# A minibinder against a bacterial DUF4377 domain-containing protein

## The starting complex

The starting design was an 85-residue minibinder that lay along the N-terminal stretch of its target, a bacterial DUF4377 domain-containing protein. The structures and outcomes described here were all computed, and none was checked by experiment.

Target sequence: MTVHAMPYVLRKIIIADHQVDCVGVAPQSCLLTKPAEQANADWEYRYSGIEGFDFEPNYEYTLLIKNTPISNPPADASSIHSTLIKVIEKQKTKS

Starting binder: DLYDLEIDIDKNYLKALIKKNPDKKIVRFRHGGRTIYLKFERDKKDPSKYHIRLYVAKDPSYTDFDEDDLDKFVVFEFTLDLNDN

Structure prediction before any mutation:
């Protein structure tokens, strides 16, 4: 008897202290993210939410998230489900 | 892709590792040329069941485990019943 399980991937990401207006399927707000190991990278737009994460403006976050593949995703939806595992750092920025 | 990684491990081997290491929370072993870290916790409601996480480094040359480096791993998570065959 063998183990069969879908793997998931853990990622460490930085979340900017503000959201931006963006267009996914329709107009929406996007988080700005980048890999924690690439702190000098340009911000990337993130259209999908992170389950368990409540964004608060004027804080920069470093998060550990869990990315799980979605079986048979809808054509207009993300193929990855993201869940907050841990807030590694939450730092207030100067307003 | 990292999501395409497959692990084919005998359930009885995992059960034996858990039984052999009753005071540990994490056990290291080799499988398929990779180092795997077995983390297990007994279910709070059913004492025959264990919540299992298998941590496999994204980079096969990475041989350490550190709770601060969890983002270096692919994880397989499942429940194991010690009484089920």
């Amino acid at each position: 008897m063998t183990v069969h399980a879908m793997p998931y991937v853990l990622r460490k990401i930085i979340i900017a202290d503000h959201q931006v207006d963006c267009v996914g399927v329709a107009p929406q707000s996007c988080l700005l993210t980048k890999p924690a190991e690439q702190a000098n990278a340009d911000w990337e737009y993130r259209y999908s939410g992170i389950e368990g994460f409540d964004f608060e403006p004027n804080y920069e976050y470093t998060l550990l998230i869990k990315n799980t593949p979605i079986s048979n995703p809808p054509a207009d939806a993300s193929s990855i489900h993201s869940t907050l595992i841990k807030v590694i750092e939450k730092q207030k920025t100067k307003s | 892709d990292l999501y395409d990684l497959e692990i084919d491990i005998d359930k009885n081997y995992l059960k034996a590792l858990i039984k052999k290491n009753p005071d540990k929370k994490i056990v290291r072993f080799r499988h398929g040329g990779r180092t795997i870290y077995l983390k297990f916790e007994r279910d709070k409601k059913d004492p025959s069941k264990y919540h299992i996480r298998l941590y496999v480094a994204k980079d096969p040359s990475y041989t350490d485990f550190d709770e601060d480096d969890l983002d270096k791993f692919v994880v397989f998570e499942f429940t194991l019943d010690l009484n089920d065959n």

Two binder strands paired with the target through backbone hydrogen bonds: Ile9 in strand 1 with target Val3, and Val75 in strand 5 with target Tyr8. Binder Val74, Phe76 and Phe78 covered target Pro7, Ala5 and Val3, while binder Tyr3 rested against target Val9, Asn67, Pro69 and Ile80. Binder Lys58 and Asp71, both in loops, lay near target Arg11.

Each round edited the incumbent, the best design up to that point, and was judged against it. Edits always refer to binder residues.

## Strands 1 and 5 and their neighbors

In round 1, p.Asp10Val/p.Val75Tyr was predicted to bind more weakly. Asp10 had only grazed target Met1, whereas Val75 had packed against target Tyr8 and Leu10. The variant could not be placed reliably. A tyrosine may have crowded the paired strands, but neither edit was tested alone.

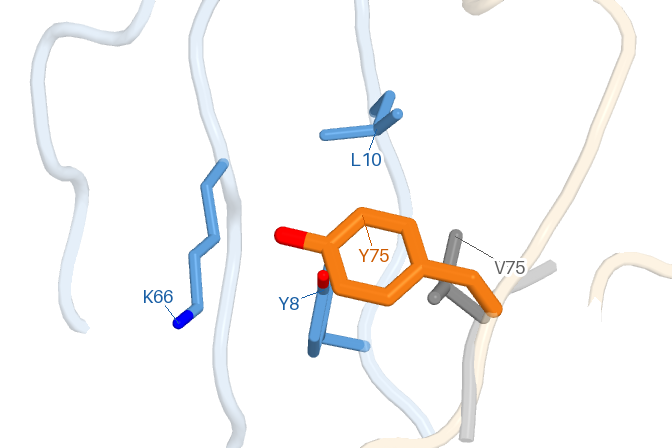
The p.Val75Tyr edit, overlaid on the earlier pose near target Tyr8, Leu10 and Lys66, with the old side chain gray, the new one orange and target residues blue. Only one of the repeated predictions is pictured each time, with dashes for its possible hydrogen bonds; the text follows the consensus of the predictions, so the two can differ.

Round 2, p.Lys11Met, left predicted binding about the same. Lys11, in helix 1, had made a backbone hydrogen bond with target Met1 and touched Met1 and Thr2. Methionine lacked that bond and packed on Met1 and Val3, so a hydrophobic contact may have offset the loss. The edit was not kept.

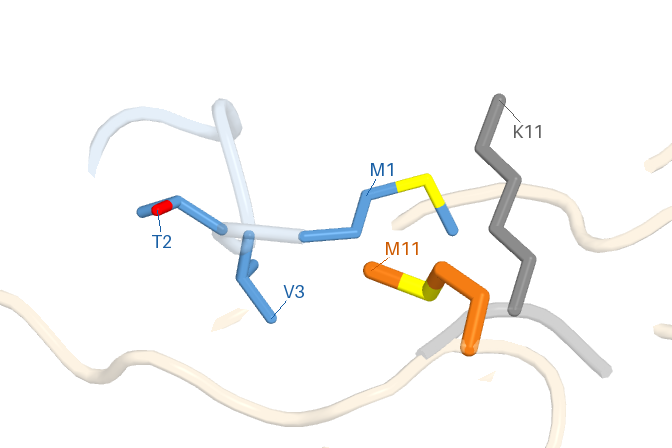
The p.Lys11Met edit beside target Met1, Thr2 and Val3.

With p.Asp8Asn/p.Asp71Gly in round 3, the modelled interaction got weaker. Asp8 had leaned on target Thr2, and Asp71 on target Arg11 and Lys12. No dependable pose emerged, but glycine would have removed the latter side-chain contacts and could have loosened the loop.

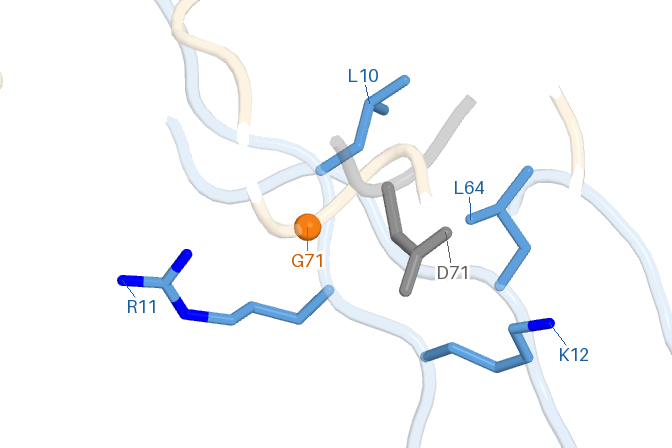
The p.Asp71Gly edit with target Leu10, Arg11, Lys12 and Leu64.

Round 4 tested p.Asp8Asn alone, and predicted binding was essentially unchanged. Packing on target Thr2 gave way to glancing contacts with Thr2, Val3 and His4. The charge seemed dispensable, which pointed to Gly71 as the likelier liability in round 3. The starting design remained the incumbent.

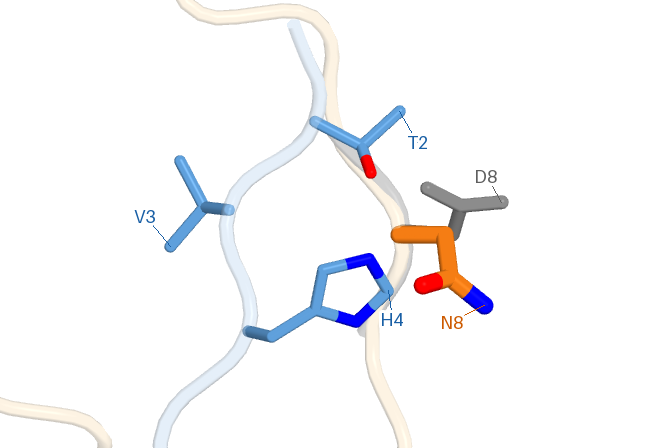
The p.Asp8Asn edit next to target Thr2, Val3 and His4.

## The N-terminal loop and the paired strands

Round 5, p.Tyr3Arg/p.Leu70Tyr/p.Asp71Val, was less likely to bind, by the model, and its position on the target was uncertain. Tyr3 had covered a largely nonpolar patch that a charged arginine would presumably suit less well. The edits also altered Leu70, which had touched target Leu64, and the Asp71 contact with target Arg11 and Lys12, so the cause stayed open.

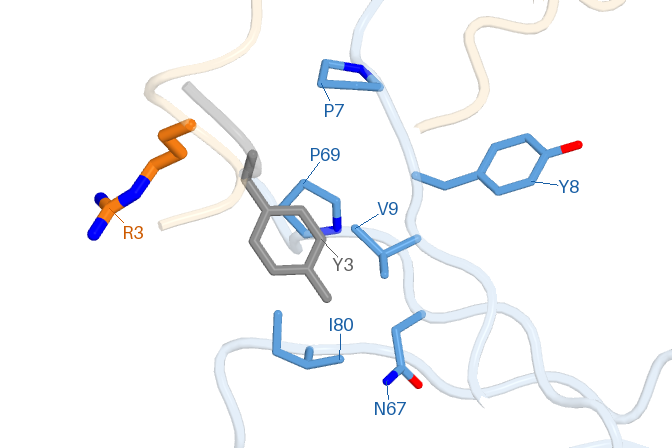
The p.Tyr3Arg edit, overlaid on the earlier pose among target Pro7, Tyr8, Val9, Asn67, Pro69 and Ile80.

In round 6, p.Ile7Val/p.Ile9Ala/p.Val75Ile was predicted to bind worse, with no settled pose. Ile7 had barely reached target Val3, while Ile9 and Val75 had supplied strand pairing. Alanine can make the same backbone bonds as isoleucine but favors strands less, so trimming two side chains may have undermined strand 1.

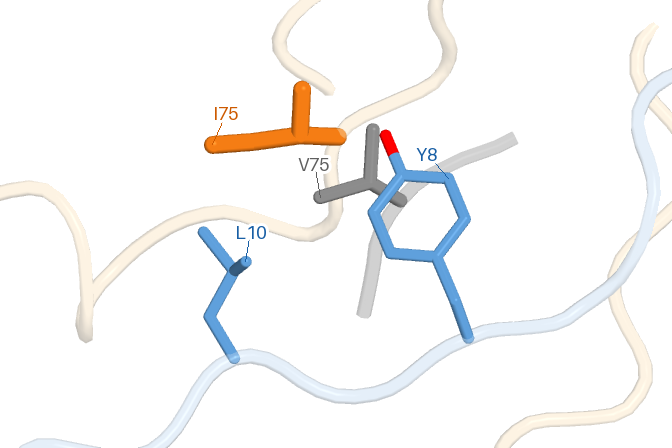
The p.Val75Ile edit against target Tyr8 and Leu10.

Round 7 introduced p.Arg53Glu/p.Leu70Phe/p.Phe76Leu, and the modelled interaction weakened. Arg53 in strand 4 had brushed target Tyr8, Leu70 had met target Leu64, and Phe76 had lain over target Ala5 and Pro7. Aromatic rings pack well on proline, so losing Phe76 was a plausible cost, although the unresolved complex could not confirm it.

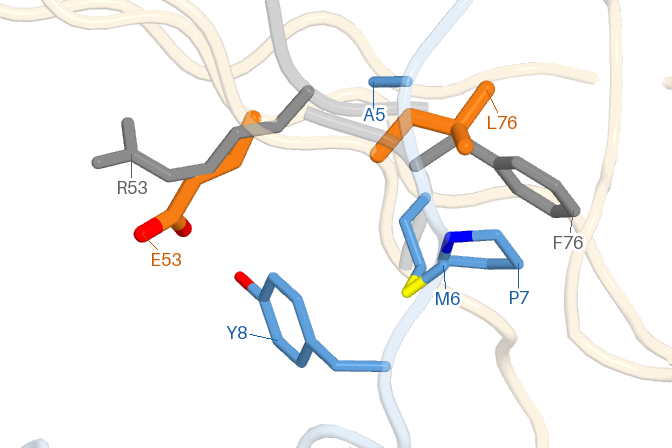
The p.Phe76Leu and p.Arg53Glu edits with target Ala5, Met6, Pro7 and Tyr8.

In round 8, p.Tyr3Thr/p.Val74Ile/p.Glu77Ser was predicted to bind more weakly and could not be positioned with confidence. Threonine offered less surface than Tyr3, and serine may have been too short to preserve the hydrogen bond from Glu77 to target Tyr8. Isoleucine also added bulk where Val74 had met target Pro7.

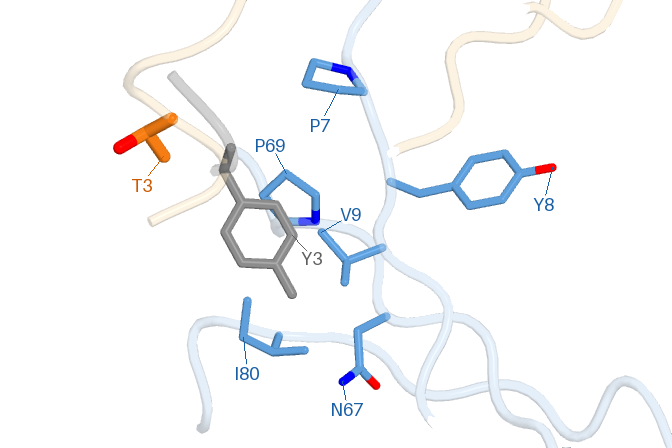
The p.Tyr3Thr edit, superposed on the earlier pose near target Pro7, Tyr8, Val9, Asn67, Pro69 and Ile80.

Round 9, p.Val75Ile alone, made no appreciable difference to predicted binding and was not retained. Isoleucine, β-branched like valine, kept the backbone pairing with target Tyr8 and the packing on Tyr8 and Leu10. Binder Lys11 gained contact with target Val3, while binder Asp71 lost contact with target Arg11. This shifted suspicion for round 6 toward strand 1.

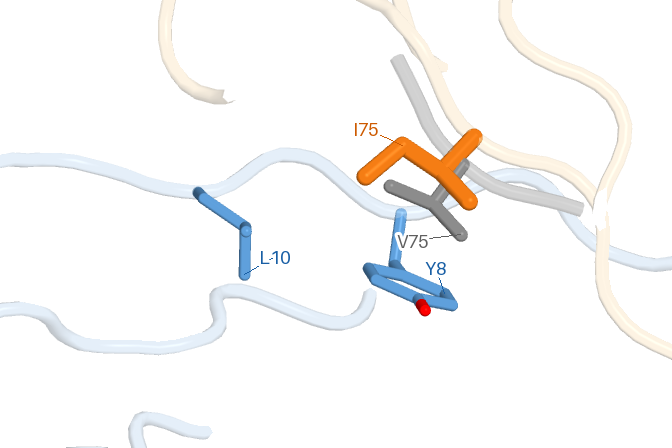
The p.Val75Ile edit alongside target Tyr8 and Leu10.

The round 10 variant, p.Tyr3Asn/p.Ile9Gly/p.Phe76Tyr, was less likely to bind, by the model. It put a small polar residue where Tyr3 had packed, a flexible glycine where Ile9 had paired with target Val3, and a hydroxyl on the ring over target Ala5 and Pro7. Without a trustworthy pose, their effects could not be distinguished.

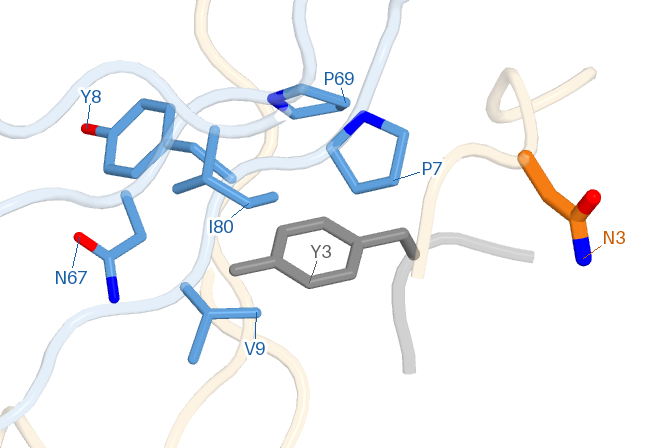
The p.Tyr3Asn edit, laid onto the earlier pose beside target Pro7, Tyr8, Val9, Asn67, Pro69 and Ile80.

## Around target Val9 to Lys12

In round 11, p.Asp8Met/p.Leu70Tyr was predicted to bind worse, and no clear binding mode was found. Methionine replaced a small polar contact with target Thr2, and tyrosine enlarged the residue against target Leu64. Every variant with an aromatic residue at position 70 had fared worse, perhaps through crowding, but all had carried other edits.

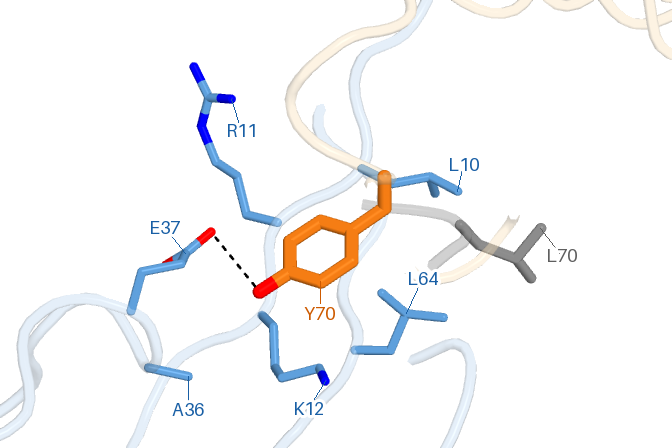
The p.Leu70Tyr edit with target Leu10, Arg11, Lys12, Ala36, Glu37 and Leu64.

Round 12, p.Asp71Glu/p.Val75Ile, was predicted to bind more tightly and became the incumbent. Ile75 reproduced the valine's contacts. Glu71 kept the packing on target Arg11 and Lys12 and added a hydrogen bond to the Lys12 backbone, despite still lying near the like-charged target Glu37. Since p.Val75Ile alone had been neutral, the longer reach of glutamate was the probable source of the gain, though it was not tested separately.

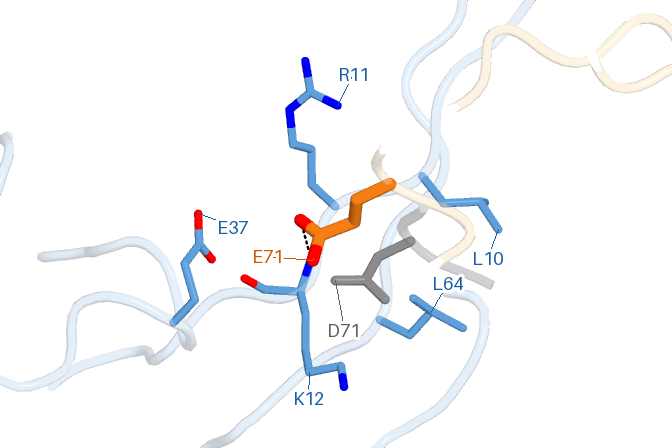
The p.Asp71Glu edit near target Leu10, Arg11, Lys12, Glu37 and Leu64.

With p.Val74Phe in round 13, the modelled interaction got much weaker. Val74 had packed on target Pro7, immediately beside the strand pairing, and the variant had no reliable pose. This single edit suggested that the site had too little room for a phenyl ring.

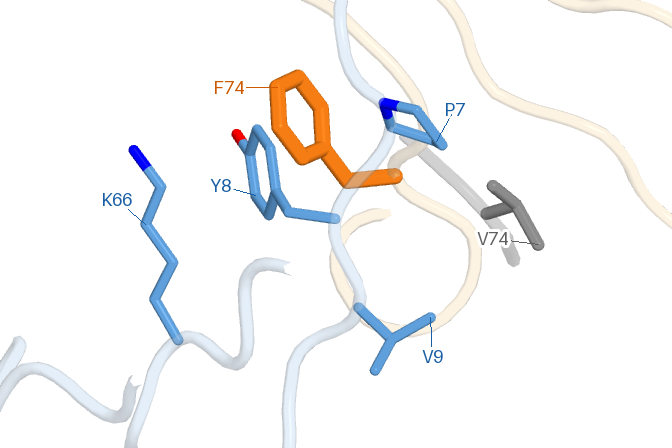
The p.Val74Phe edit, overlaid on the earlier pose by target Pro7, Tyr8, Val9 and Lys66.

In round 14, p.Lys58Met was predicted to bind better and was carried forward. Lys58 had packed on target Val9 while holding a positive charge near target Arg11. Methionine kept the packing without the charge, probably relieving repulsion. Hydrogen bonds also appeared between binder Tyr3 and the backbone of target Asn67, and between the backbone of binder Glu71 and target Arg11.

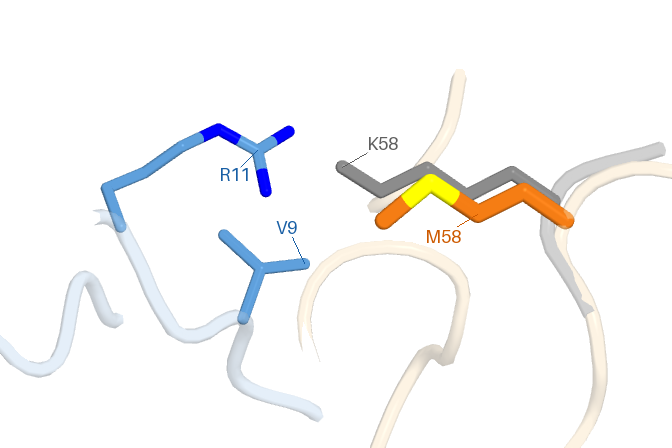
The p.Lys58Met edit beside target Val9 and Arg11.

Round 15, p.Ile9Leu/p.Glu71Lys, was predicted to bind far more weakly. Leu9 still paired with target Val3, although binder Asp8 lost a hydrogen bond to target Thr2. Lys71 kept its backbone bond to target Arg11 but lost the packing on Arg11 and Lys12 and the bond to the Lys12 backbone. A positive charge seemed ill suited to those basic neighbors, even though it removed the like-charge pairing with target Glu37. Leu9 may also have contributed.

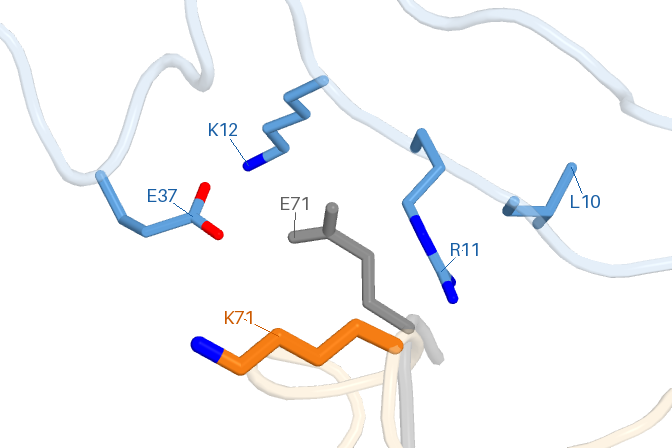
The p.Glu71Lys edit with target Leu10, Arg11, Lys12 and Glu37.

## Along target Val3 to Tyr8

In round 16, p.Ile9Leu/p.Phe76Tyr/p.Asn85Glu was much less likely to bind, by the model, and yielded no convincing pose. Asn85 had made no stable target contact, whereas Ile9 had paired with target Val3 and Phe76 had covered target Ala5 and Pro7. Leu9 recurred from round 15, hinting that β-branching helped this strand, without proving it.

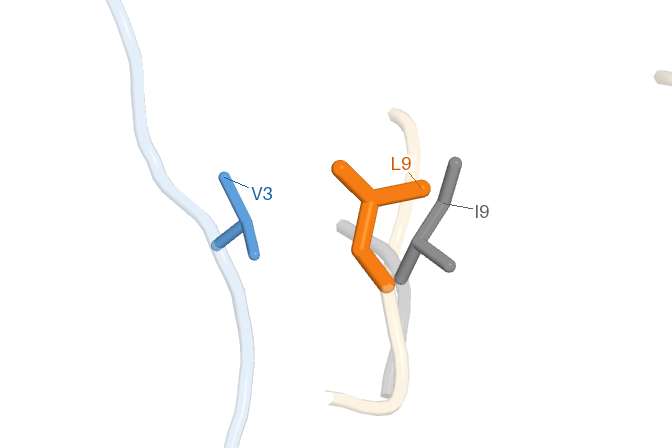
The p.Ile9Leu edit, superposed on the earlier pose next to target Val3.

Round 17, p.Asp8Asn/p.Phe76Tyr, strengthened the modelled interaction, and both edits entered the incumbent. Asn8 still touched target Thr2 but lacked the aspartate's hydrogen bond, and Tyr76 packed on target Ala5 and Pro7 as phenylalanine had. Binder Tyr3 lost its contacts with target Asn67 and Thr68. These contacts did not explain the gain. The result did suggest that Tyr76 was not the main problem in rounds 10 and 16, both of which had replaced Ile9.

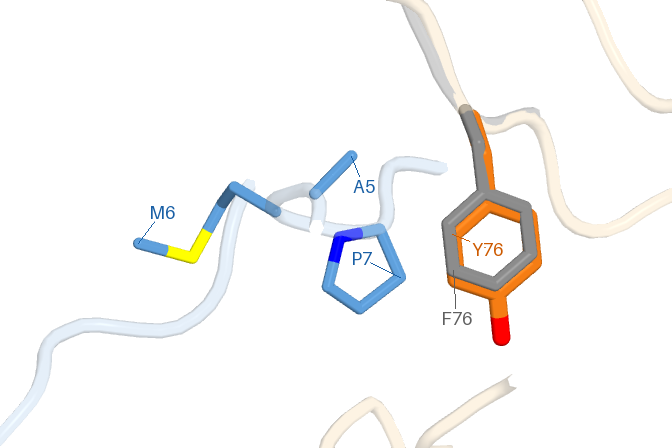
The p.Phe76Tyr edit over target Ala5, Met6 and Pro7.

In round 18, p.Asp10Arg/p.Ile75Phe/p.Tyr76Leu was predicted to bind far worse, with an indeterminate pose. It reversed a charge beside target Met1, placed a ring against target Tyr8 and Leu10, and removed the ring over target Ala5 and Pro7. The latter two changes echoed rounds 1 and 7, although neither was isolated.

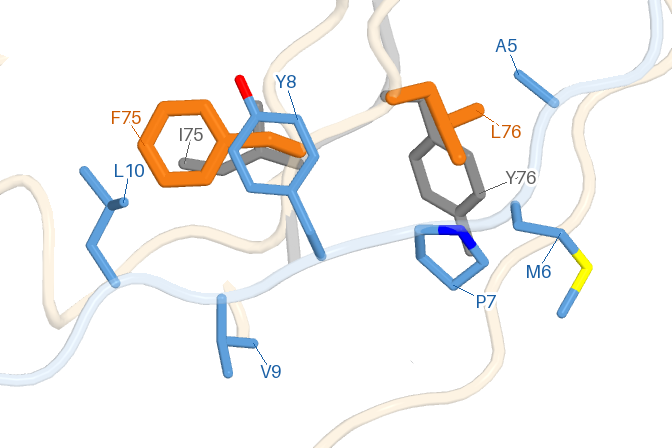
The p.Tyr76Leu and p.Ile75Phe edits along target Ala5, Met6, Pro7, Tyr8, Val9 and Leu10.

Round 19, p.Phe40His/p.Pro47Ser/p.Glu77Asp, was predicted to bind more tightly and was adopted. Positions 40 and 47 made no persistent target contact before or after. Asp77 kept the glutamate's hydrogen bond and packing with target Tyr8, and binder Arg53 now also bonded to Tyr8. Binder Tyr3 gained target Met6, while binder Phe78 lost target Ala5. The shorter acid may have let Arg53 approach, but indirect effects of the other edits could not be excluded.

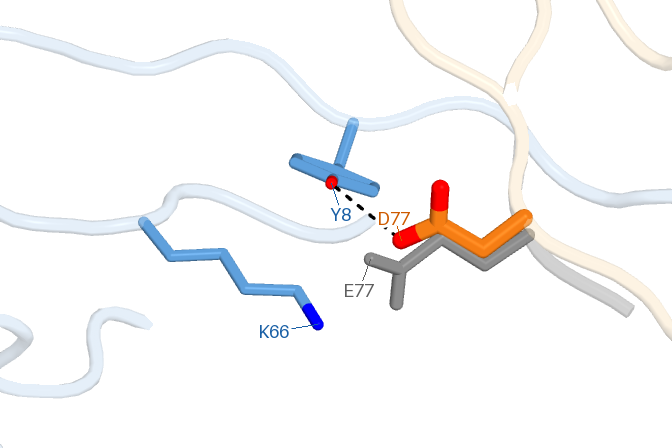
The p.Glu77Asp edit near target Tyr8 and Lys66.

## The interface as a whole

The round 19 design was the best overall. It had a confidently modelled interface and was predicted to bind far better than the start, from which it differed by p.Asp8Asn/p.Phe40His/p.Pro47Ser/p.Lys58Met/p.Asp71Glu/p.Val75Ile/p.Phe76Tyr/p.Glu77Asp.

Final binder: DLYDLEINIDKNYLKALIKKNPDKKIVRFRHGGRTIYLKHERDKKDSSKYHIRLYVAMDPSYTDFDEDDLEKFVIYDFTLDLNDN

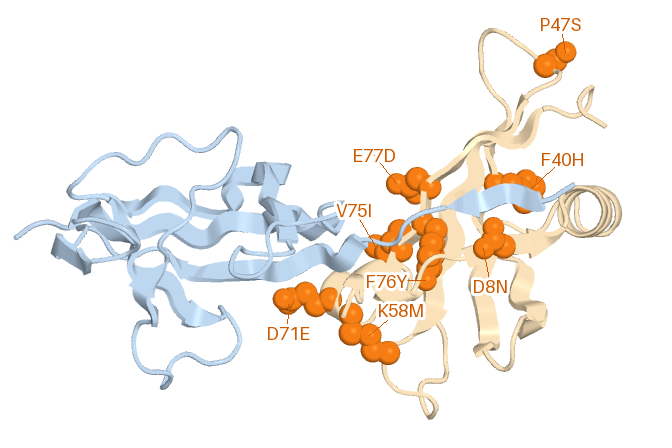
The whole final complex, with the target pale blue, the binder pale orange and side chains that differ from the start as orange spheres.

The predictions favored a binder that paired backbones with the target's N-terminal stretch, here through binder positions 7, 9, 11 and 75. The preferred side chains were isoleucine at 9, valine at 74, valine or isoleucine at 75, and an aromatic ring at 76 over target Ala5 and Pro7. Around target Tyr8, the best model used an acid at 77 together with Arg53. Near target Arg11 and Lys12, the predictions favored uncharged methionine at 58 and a glutamate at 71 able to reach the backbone.

They disfavored phenylalanine at 74 and lysine at 58, each compared through a single edit. On the less certain evidence of combined edits, they also argued against rings at 70 or 75, leucine at 76, glycine, valine or lysine at 71, and replacing Tyr3 or Ile9.